Student: The target is the hydrogenase 2 maturation protease from Corynebacterium: MQVTVLGIGNQIMSDDGVGLSILDALAQRPRAGVQFIHGGTAGMENLPAIEDAKDLLVLDALAGPGAPGQVHTIEGDQIPRLLQQQLSPHQVGLLDLLSAARLLGKEPERVAVVGIVAHSTELHIGLSKCVEESLGEACLQAEAVLQRWGV

The starting minibinder is: SSGFTDEEIKRIAAKIVEKIAKLFEKLAERIRKASDEEDMLDAMEELFEAFEDEMRKNMKGMSEKERRQLVKATMPQFKELWLALLEVMRENQ

The two are predicted to dock like this:
């Protein structure tokens, strides 16, 4: 079991690709004991990666709260209950994947989400300016989570 | 008893989804009447809890392979239902 960083999103749908951009930026600095996984839009095909994780960090676009470009870190037991408003309507659906893992007895011990509130999810390759400018902050928050998990 | 066939698992999956879809309708109405966010979040949690409870009831006697088949057969439609409920919640804000 290991620390897994899973990027989710669709790079041809504007800011819906930001989770993958954060992932790519974090992966420039590899860490022992951390696996970086490009989850894309694979849906339930990501379930094995979740099952194999001791600690799971998910990187994704968010629908809110707050302004486009705002960065959030969401951890622990709050994810299933309080974060439905923050998940992108076009994403793979972290909550159903966590439910599936739980039903199979393979839920990670710790789960966190770091994400950026999307500005646009129209068909377009590339991030909006405000979202792109927040990549650095998202990486800092993701790194803080990893540090708290001892990696 | 013997294992479950693919057709039996599909039939069980359909029954689970039908039951959860009926609950979805009740919860959507509760959200539309809700006056605070905590009541809406309670409805979302109830949908997940009911789904997981119904899944566990139907997983009795299944092998790990059969449980995985049931999960894969139910999750796409369950995802549609919880995303639809989430949309009701967002519209009620």
């Amino acid at each position: 079991m290991q620390v897994t960083v899973l990027g989710i999103g669709n790079q041809i749908m504007s800011d819906d690709g930001v989770g993958l951009s954060i992932l790519d930026a974090l992966a420039q600095r590899p860490r022992a004991g951390v696996q970086f996984i490009h989850g894309g839009t694979a849906g339930m095909e990501n379930l094995p990666a979740i099952e194999d994780a001791k600690d799971l960090l998910v990187l994704d676009a968010l629908a809110g709260p707050g302004a486009p470009g705002q960065v959030h870190t969401i951890e622990g037991d709050q994810i299933p209950r309080l974060l439905q408003q923050q998940l992108s309507p076009h994403q793979v659906g972290l909550l159903d994947l966590l439910s599936a893992a739980r039903l199979l007895g393979k839920e990670p011990e710790r789960v966190a989400v770091v994400g950026i509130v999307a500005h646009s999810t129209e068909l377009h390759i590339g991030l909006s300016k405000c979202v792109e400018e927040s990549l650095g902050e998202a990486c800092l928050q993701a790194e803080a989570v990893l540090q708290r998990w001892g990696v | 008893s013997s294992g479950f066939t693919d057709e039996e698992i599909k039939r069980i999956a359909a029954k689970i989804v039908e039951k959860i879809a009926k609950l979805f309708e009740k919860l959507a109405e509760r959200i539309r009447k809700a006056s605070d966010e905590e009541d809406m979040l309670d409805a979302m949690e109830e949908l997940f809890e009911a789904f997981e409870d119904e899944m566990r009831k139907n997983m009795k006697g299944m092998s790990e392979k059969e449980r995985r088949q049931l999960v894969k057969a139910t999750m796409p439609q369950f995802k549609e239902l919880w995303l639809a409920l989430l949309e009701v919640m967002r519209e009620n804000q």

Tutor: All structures and binding effects discussed here are computed predictions, not experimental measurements.

Student: Could changing the binder's Leu86 to Met weaken the interaction with the target?

Tutor: Yes, it is predicted to weaken it. Leu86, on helix 3, rests against the target's Gln84. The longer, more flexible methionine meets target Leu87 instead, and binder Met75 loses touch with target Met44. That seems a poor trade in this setting, so the starting design remains the parent, the one we build on.

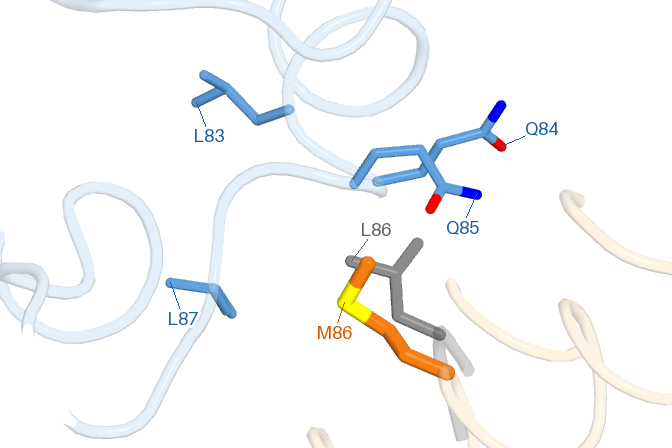
Leu86 to Met, with the old side chain in gray, the new one in orange, and target residues including Gln84 and Leu87 in blue. Here and below, any dashes link polar atoms that lie close in one sampled model; the description keeps to bonds found in a majority of the models.

Student: True or false: the Met75 to Ile variant would outperform the parent.

Tutor: False, it is expected to underperform. Met75, on helix 3, spans the target's Met44, Asp96 and Ala100. Isoleucine keeps only Asp96, probably because the shorter, branched chain has less reach here. Binder Trp82 gains contact with target Gln84, apparently too little to compensate.

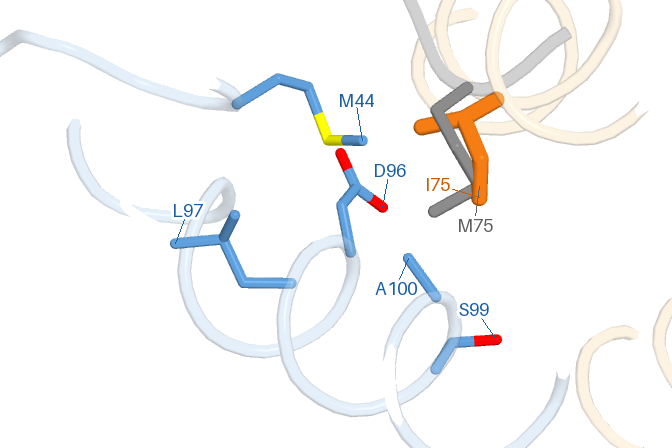
Met75 to Ile, near target Met44, Asp96 and Ala100.

Student: I'm deciding whether to order Lys79 to Leu. Does it bind better or worse than the parent?

Tutor: Worse; predicted binding drops. Either side chain at this helix 3 position lies against target Asp96, while elsewhere the binder's Met44 parts from target Gln84. Leucine offers a carboxylate neither a positive charge nor a hydrogen bond, which may explain the loss.

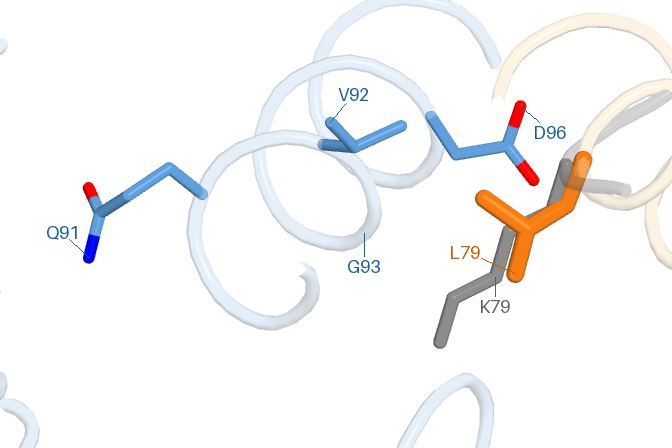
Lys79 to Leu, beside target Gln91, Val92 and Asp96.

Student: Suppose Asp42 to Glu were present. Would this become a poorer binder?

Tutor: Yes, a poorer one, by prediction. Asp42, on helix 2, forms a salt bridge with target Arg81, whereas glutamate, with the same charge and one more carbon, only grazes it. Binder Met75 also comes away from target Met44 and Ala100, so the cost may lie in a wider disturbance of the fit.

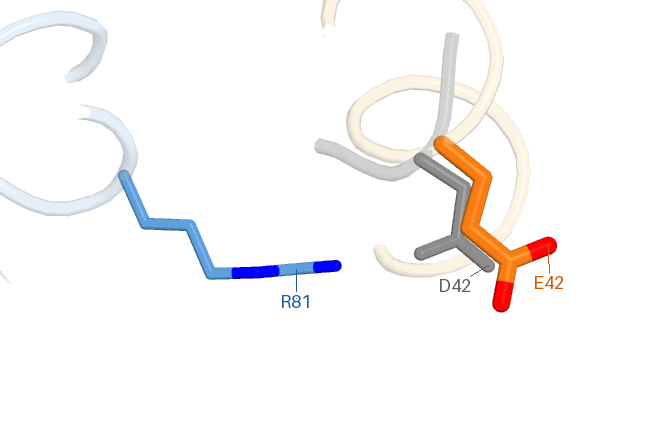
Asp42 to Glu, with target Arg81.

Student: Is Glu52 to Asp something I'd regret ordering, binding-wise?

Tutor: Probably; modelled binding gets worse. From helix 2, Glu52 hydrogen-bonds to the target's Ser99, pairs with its Arg102 and leans on its Leu103. Aspartate seems too short for this, barely reaching the latter two. Binder Phe48 also loses target Leu95, though helix 3 picks up contacts with target Gln84 and Val92.

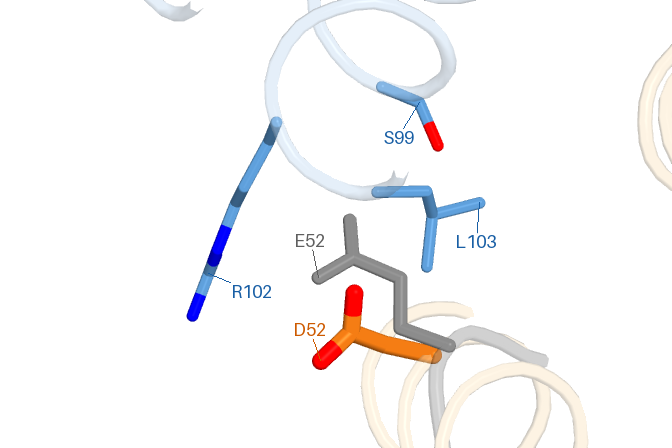
Glu52 to Asp, facing target Ser99, Arg102 and Leu103.

Student: Say we engineer Phe48 to Arg into the binder. Gain, loss, or no real change?

Tutor: A predicted gain. Phe48, on helix 2, simply sits against target Leu95 and Ser99. Arginine keeps the packing with Leu95, hydrogen-bonds to its backbone and to Ser99, and forms a salt bridge with target Asp96. A hydrocarbon stem with a charged tip appears to suit this partly greasy, partly polar patch, even though binder Met44 lets go of target Gln84. This variant becomes the parent.

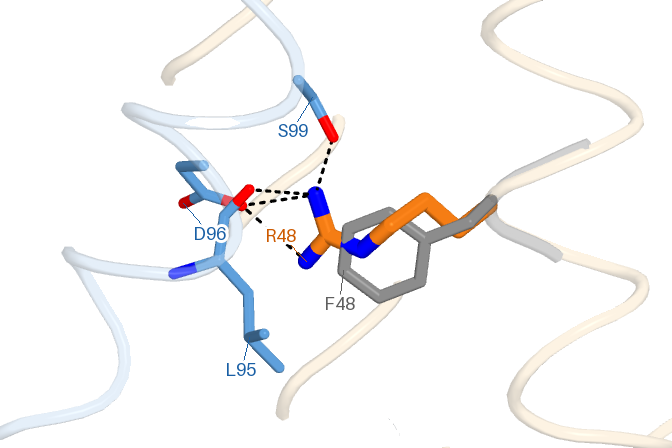
Phe48 to Arg, with target Leu95, Asp96 and Ser99.

Student: Could Lys79 to His weaken the interaction?

Tutor: Unlikely; it is expected to stay similar. Where lysine rests on target Asp96, histidine hydrogen-bonds to it and sets its ring against target Val92. These contacts bring no clear benefit in this round, and the parent keeps Lys79.

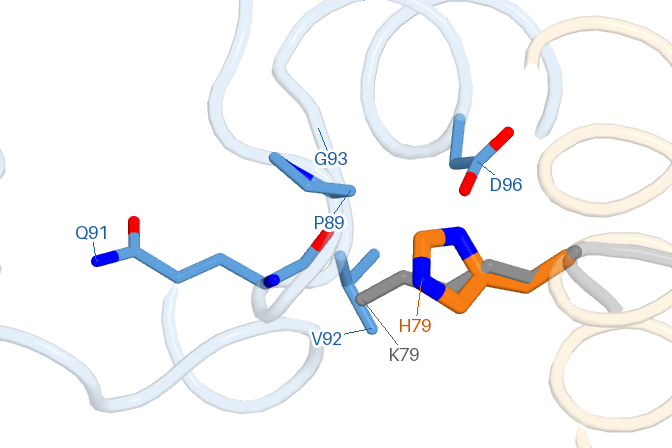
Lys79 to His, near target Gln91, Val92 and Asp96.

Student: True or false: Val71 to Arg would outperform the parent.

Tutor: False, it is predicted to do far worse. Val71, on helix 3, nestles against target Ala100 and Leu104. The variant cannot be placed reliably on the target, so its contacts are unknown. Presumably a long, charged side chain does not fit this snug hydrophobic spot. Valine stays.

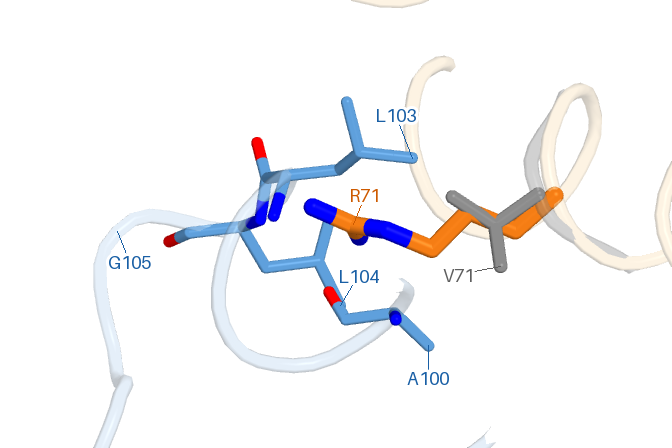
Val71 to Arg, overlaid on the parent's pose beside target Ala100, Leu103 and Leu104.

Student: I'm considering a variant that combines Met75 to Ile, Lys79 to His, Leu83 to Val and Leu86 to Met. Better or worse than the parent?

Tutor: Better; computed binding improves, and all four helix 3 substitutions carry forward. Ile75 retains methionine's contacts with target Met44 and Ala100 but exchanges Asp96 for Val92. Lys79 only rests on target Asp96, whereas His79 fits against target Gln91, Val92 and Asp96, hydrogen-bonding to Asp96 and the Gln91 backbone. Val83 gives up leucine's contacts with target Pro89 and Val92, and position 86 just brushes target Gln84 either way. Binder Arg90 loses its hydrogen bond to the backbone of target Leu87.

Student: How does that square with the single substitutions?

Tutor: Ile75 and Met86 each fare worse in the starting design, which lacks Arg48, while His79 alone ties. The neighbours may accommodate one another, but no single substitution can take the credit.

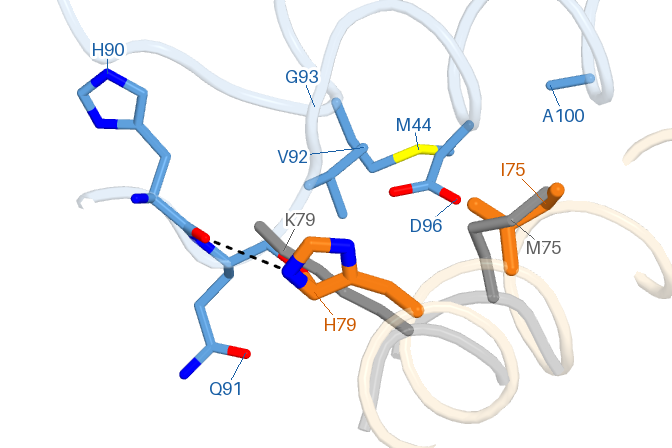
Lys79 to His and Met75 to Ile, among target Met44, Gln91, Val92, Asp96 and Ala100.

Student: Suppose Glu45 to Val, Lys65 to Ala, Trp82 to Thr and Gln93 to Leu were all present. Would the binder be poorer?

Tutor: No, it is modelled as about as good as before. On helix 2, Val45 forfeits glutamate's salt bridge to target Arg81. On helix 3, Thr82 meets target Val92 in place of tryptophan's Gln84 and Leu95, and position 65 has no lasting contact either way. At the binder's end, Leu93 newly skims target Leu87. Binder Leu41 gains target Gln84 and Gln85, while His79 loses target Gln91. Gains and losses may cancel, and the parent is unchanged.

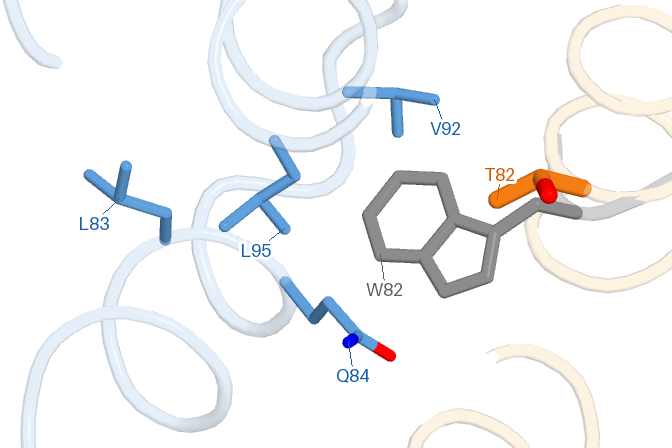
Trp82 to Thr, near target Gln84, Val92 and Leu95.

Student: Would I regret ordering Arg90 to Tyr?

Tutor: Not really; predicted binding is essentially unchanged. In this parent, Arg90 on helix 3 only skirts target Gln84, Gln85 and Gln86. Tyrosine settles against Gln85, but binder Arg68 ends up near the similarly charged target Lys106. With no net advantage, Arg90 stays.

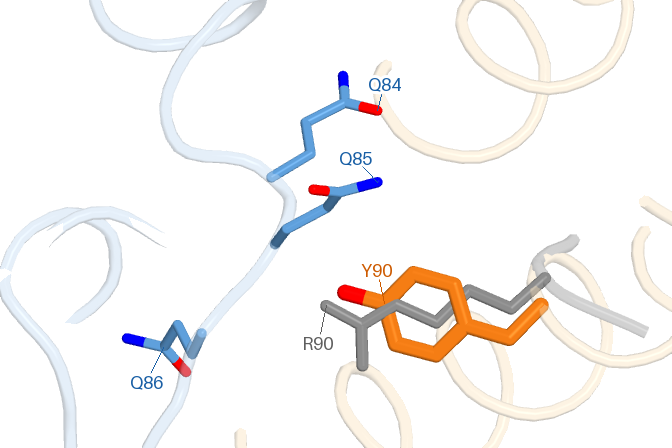
Arg90 to Tyr, alongside target Gln84, Gln85 and Gln86.

Student: Say we put in Asp42 to Ser. Gain, loss, or no real change?

Tutor: No real change is predicted. Small, neutral serine drops the salt bridge to target Arg81, and binder Glu52 loses packing with target Arg102 and Leu103. The bridge looks dispensable, perhaps because binder Glu38 and Glu45 also pair with Arg81 in the parent. That suggests glutamate's penalty at position 42 involves more than a broken bridge. The parent keeps Asp42.

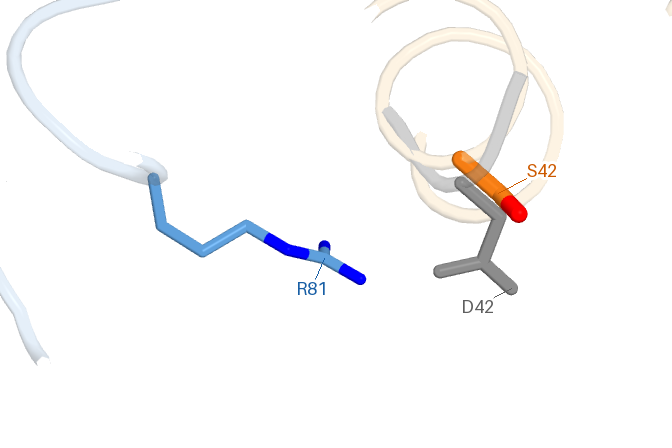
Asp42 to Ser, with target Arg81.

Student: Could Lys72 to Glu weaken the interaction?

Tutor: Unlikely; computed binding stays similar. Both residues at this helix 3 position scarcely reach target Met44, which may be why reversing the charge matters little. Target Lys106 gains a salt bridge with binder Glu64 but also comes near the positive binder Arg68. The substitution is not kept.

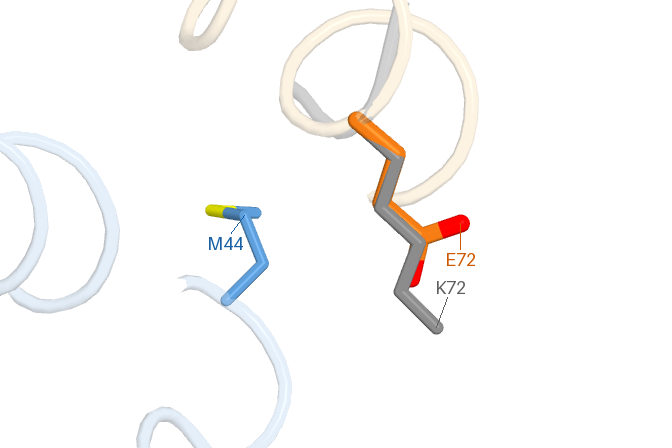
Lys72 to Glu, near target Met44.

Student: True or false: Leu41 to Asn would outperform the parent.

Tutor: False, the two are predicted to tie. Leu41, on helix 2, lies against target Arg81, while the polar asparagine only grazes target Gln84. Binder Glu38 loses its bridge to Arg81, and Met86 gains contact with target Gln85, possibly offsetting that. Leucine remains.

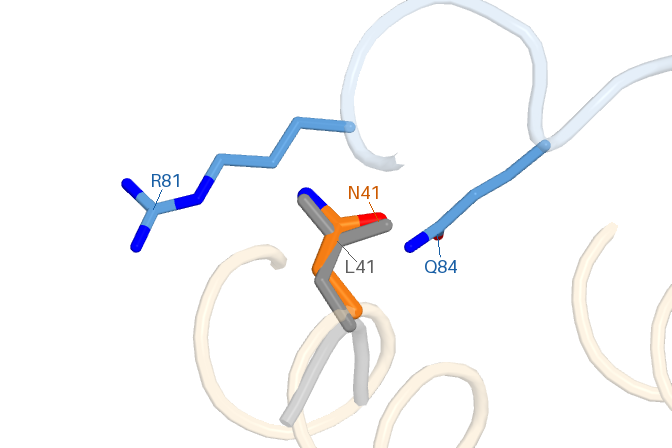
Leu41 to Asn, beside target Arg81 and Gln84.

Student: I'm deciding whether to order Trp82 to Ala. Does it bind better or worse than the parent?

Tutor: Better; predicted binding improves, and the substitution is kept. Trp82, on helix 3, presses against target Gln84 and Leu95, while alanine makes only glancing contact with target Leu87. The gains appear elsewhere: binder Val83 now meets Leu87, and binder Leu41 and Met86 both reach target Gln85. Removing the bulky ring plausibly lets the helices settle against this stretch. Threonine is small too, but its tie comes with three other substitutions that obscure its own effect.

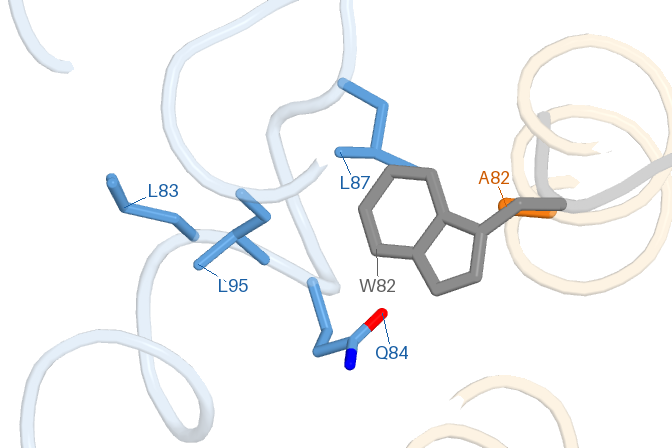
Trp82 to Ala, with target Gln84, Leu87 and Leu95.

Student: Which design comes out best overall?

Tutor: The one carrying Phe48 to Arg, Met75 to Ile, Lys79 to His, Trp82 to Ala, Leu83 to Val and Leu86 to Met. It is predicted to bind far better than the start, with a confidently modelled interface. Its sequence is: SSGFTDEEIKRIAAKIVEKIAKLFEKLAERIRKASDEEDMLDAMEELREAFEDEMRKNMKGMSEKERRQLVKATIPQFHELAVALMEVMRENQ

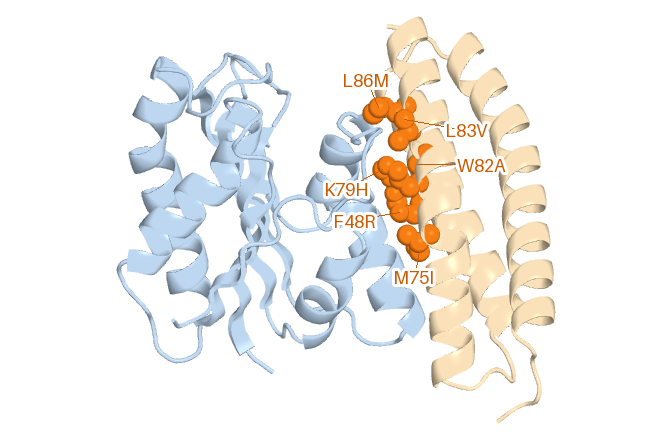
The final complex, with the target in pale blue, the binder in pale orange and side chains that differ from the start as orange spheres.

Student: So what does this target want from a binder?

Tutor: On helix 2, the predictions favor long, charged side chains: Arg48 for the target's Leu95, Asp96 and Ser99, and Glu52 for its Ser99, Arg102 and Leu103. Acidic residues at binder positions 38, 42 and 45 surround target Arg81, though their individual bridges look expendable.

On helix 3, they favor a compact hydrophobic Val71 against target Ala100, Leu103 and Leu104, and a small residue at 82. They also favor, as a set, hydrophobic Ile75 against target Met44, Val92 and Ala100, a hydrogen-bonding His79 for target Asp96 and the nearby loop backbone, and nonpolar Val83 and Met86 along target Gln85 to Pro89.

They argue against arginine at binder position 71, leucine at 79, shortening Glu52 or lengthening Asp42, and against introducing Ile75 or Met86 alone into the starting design.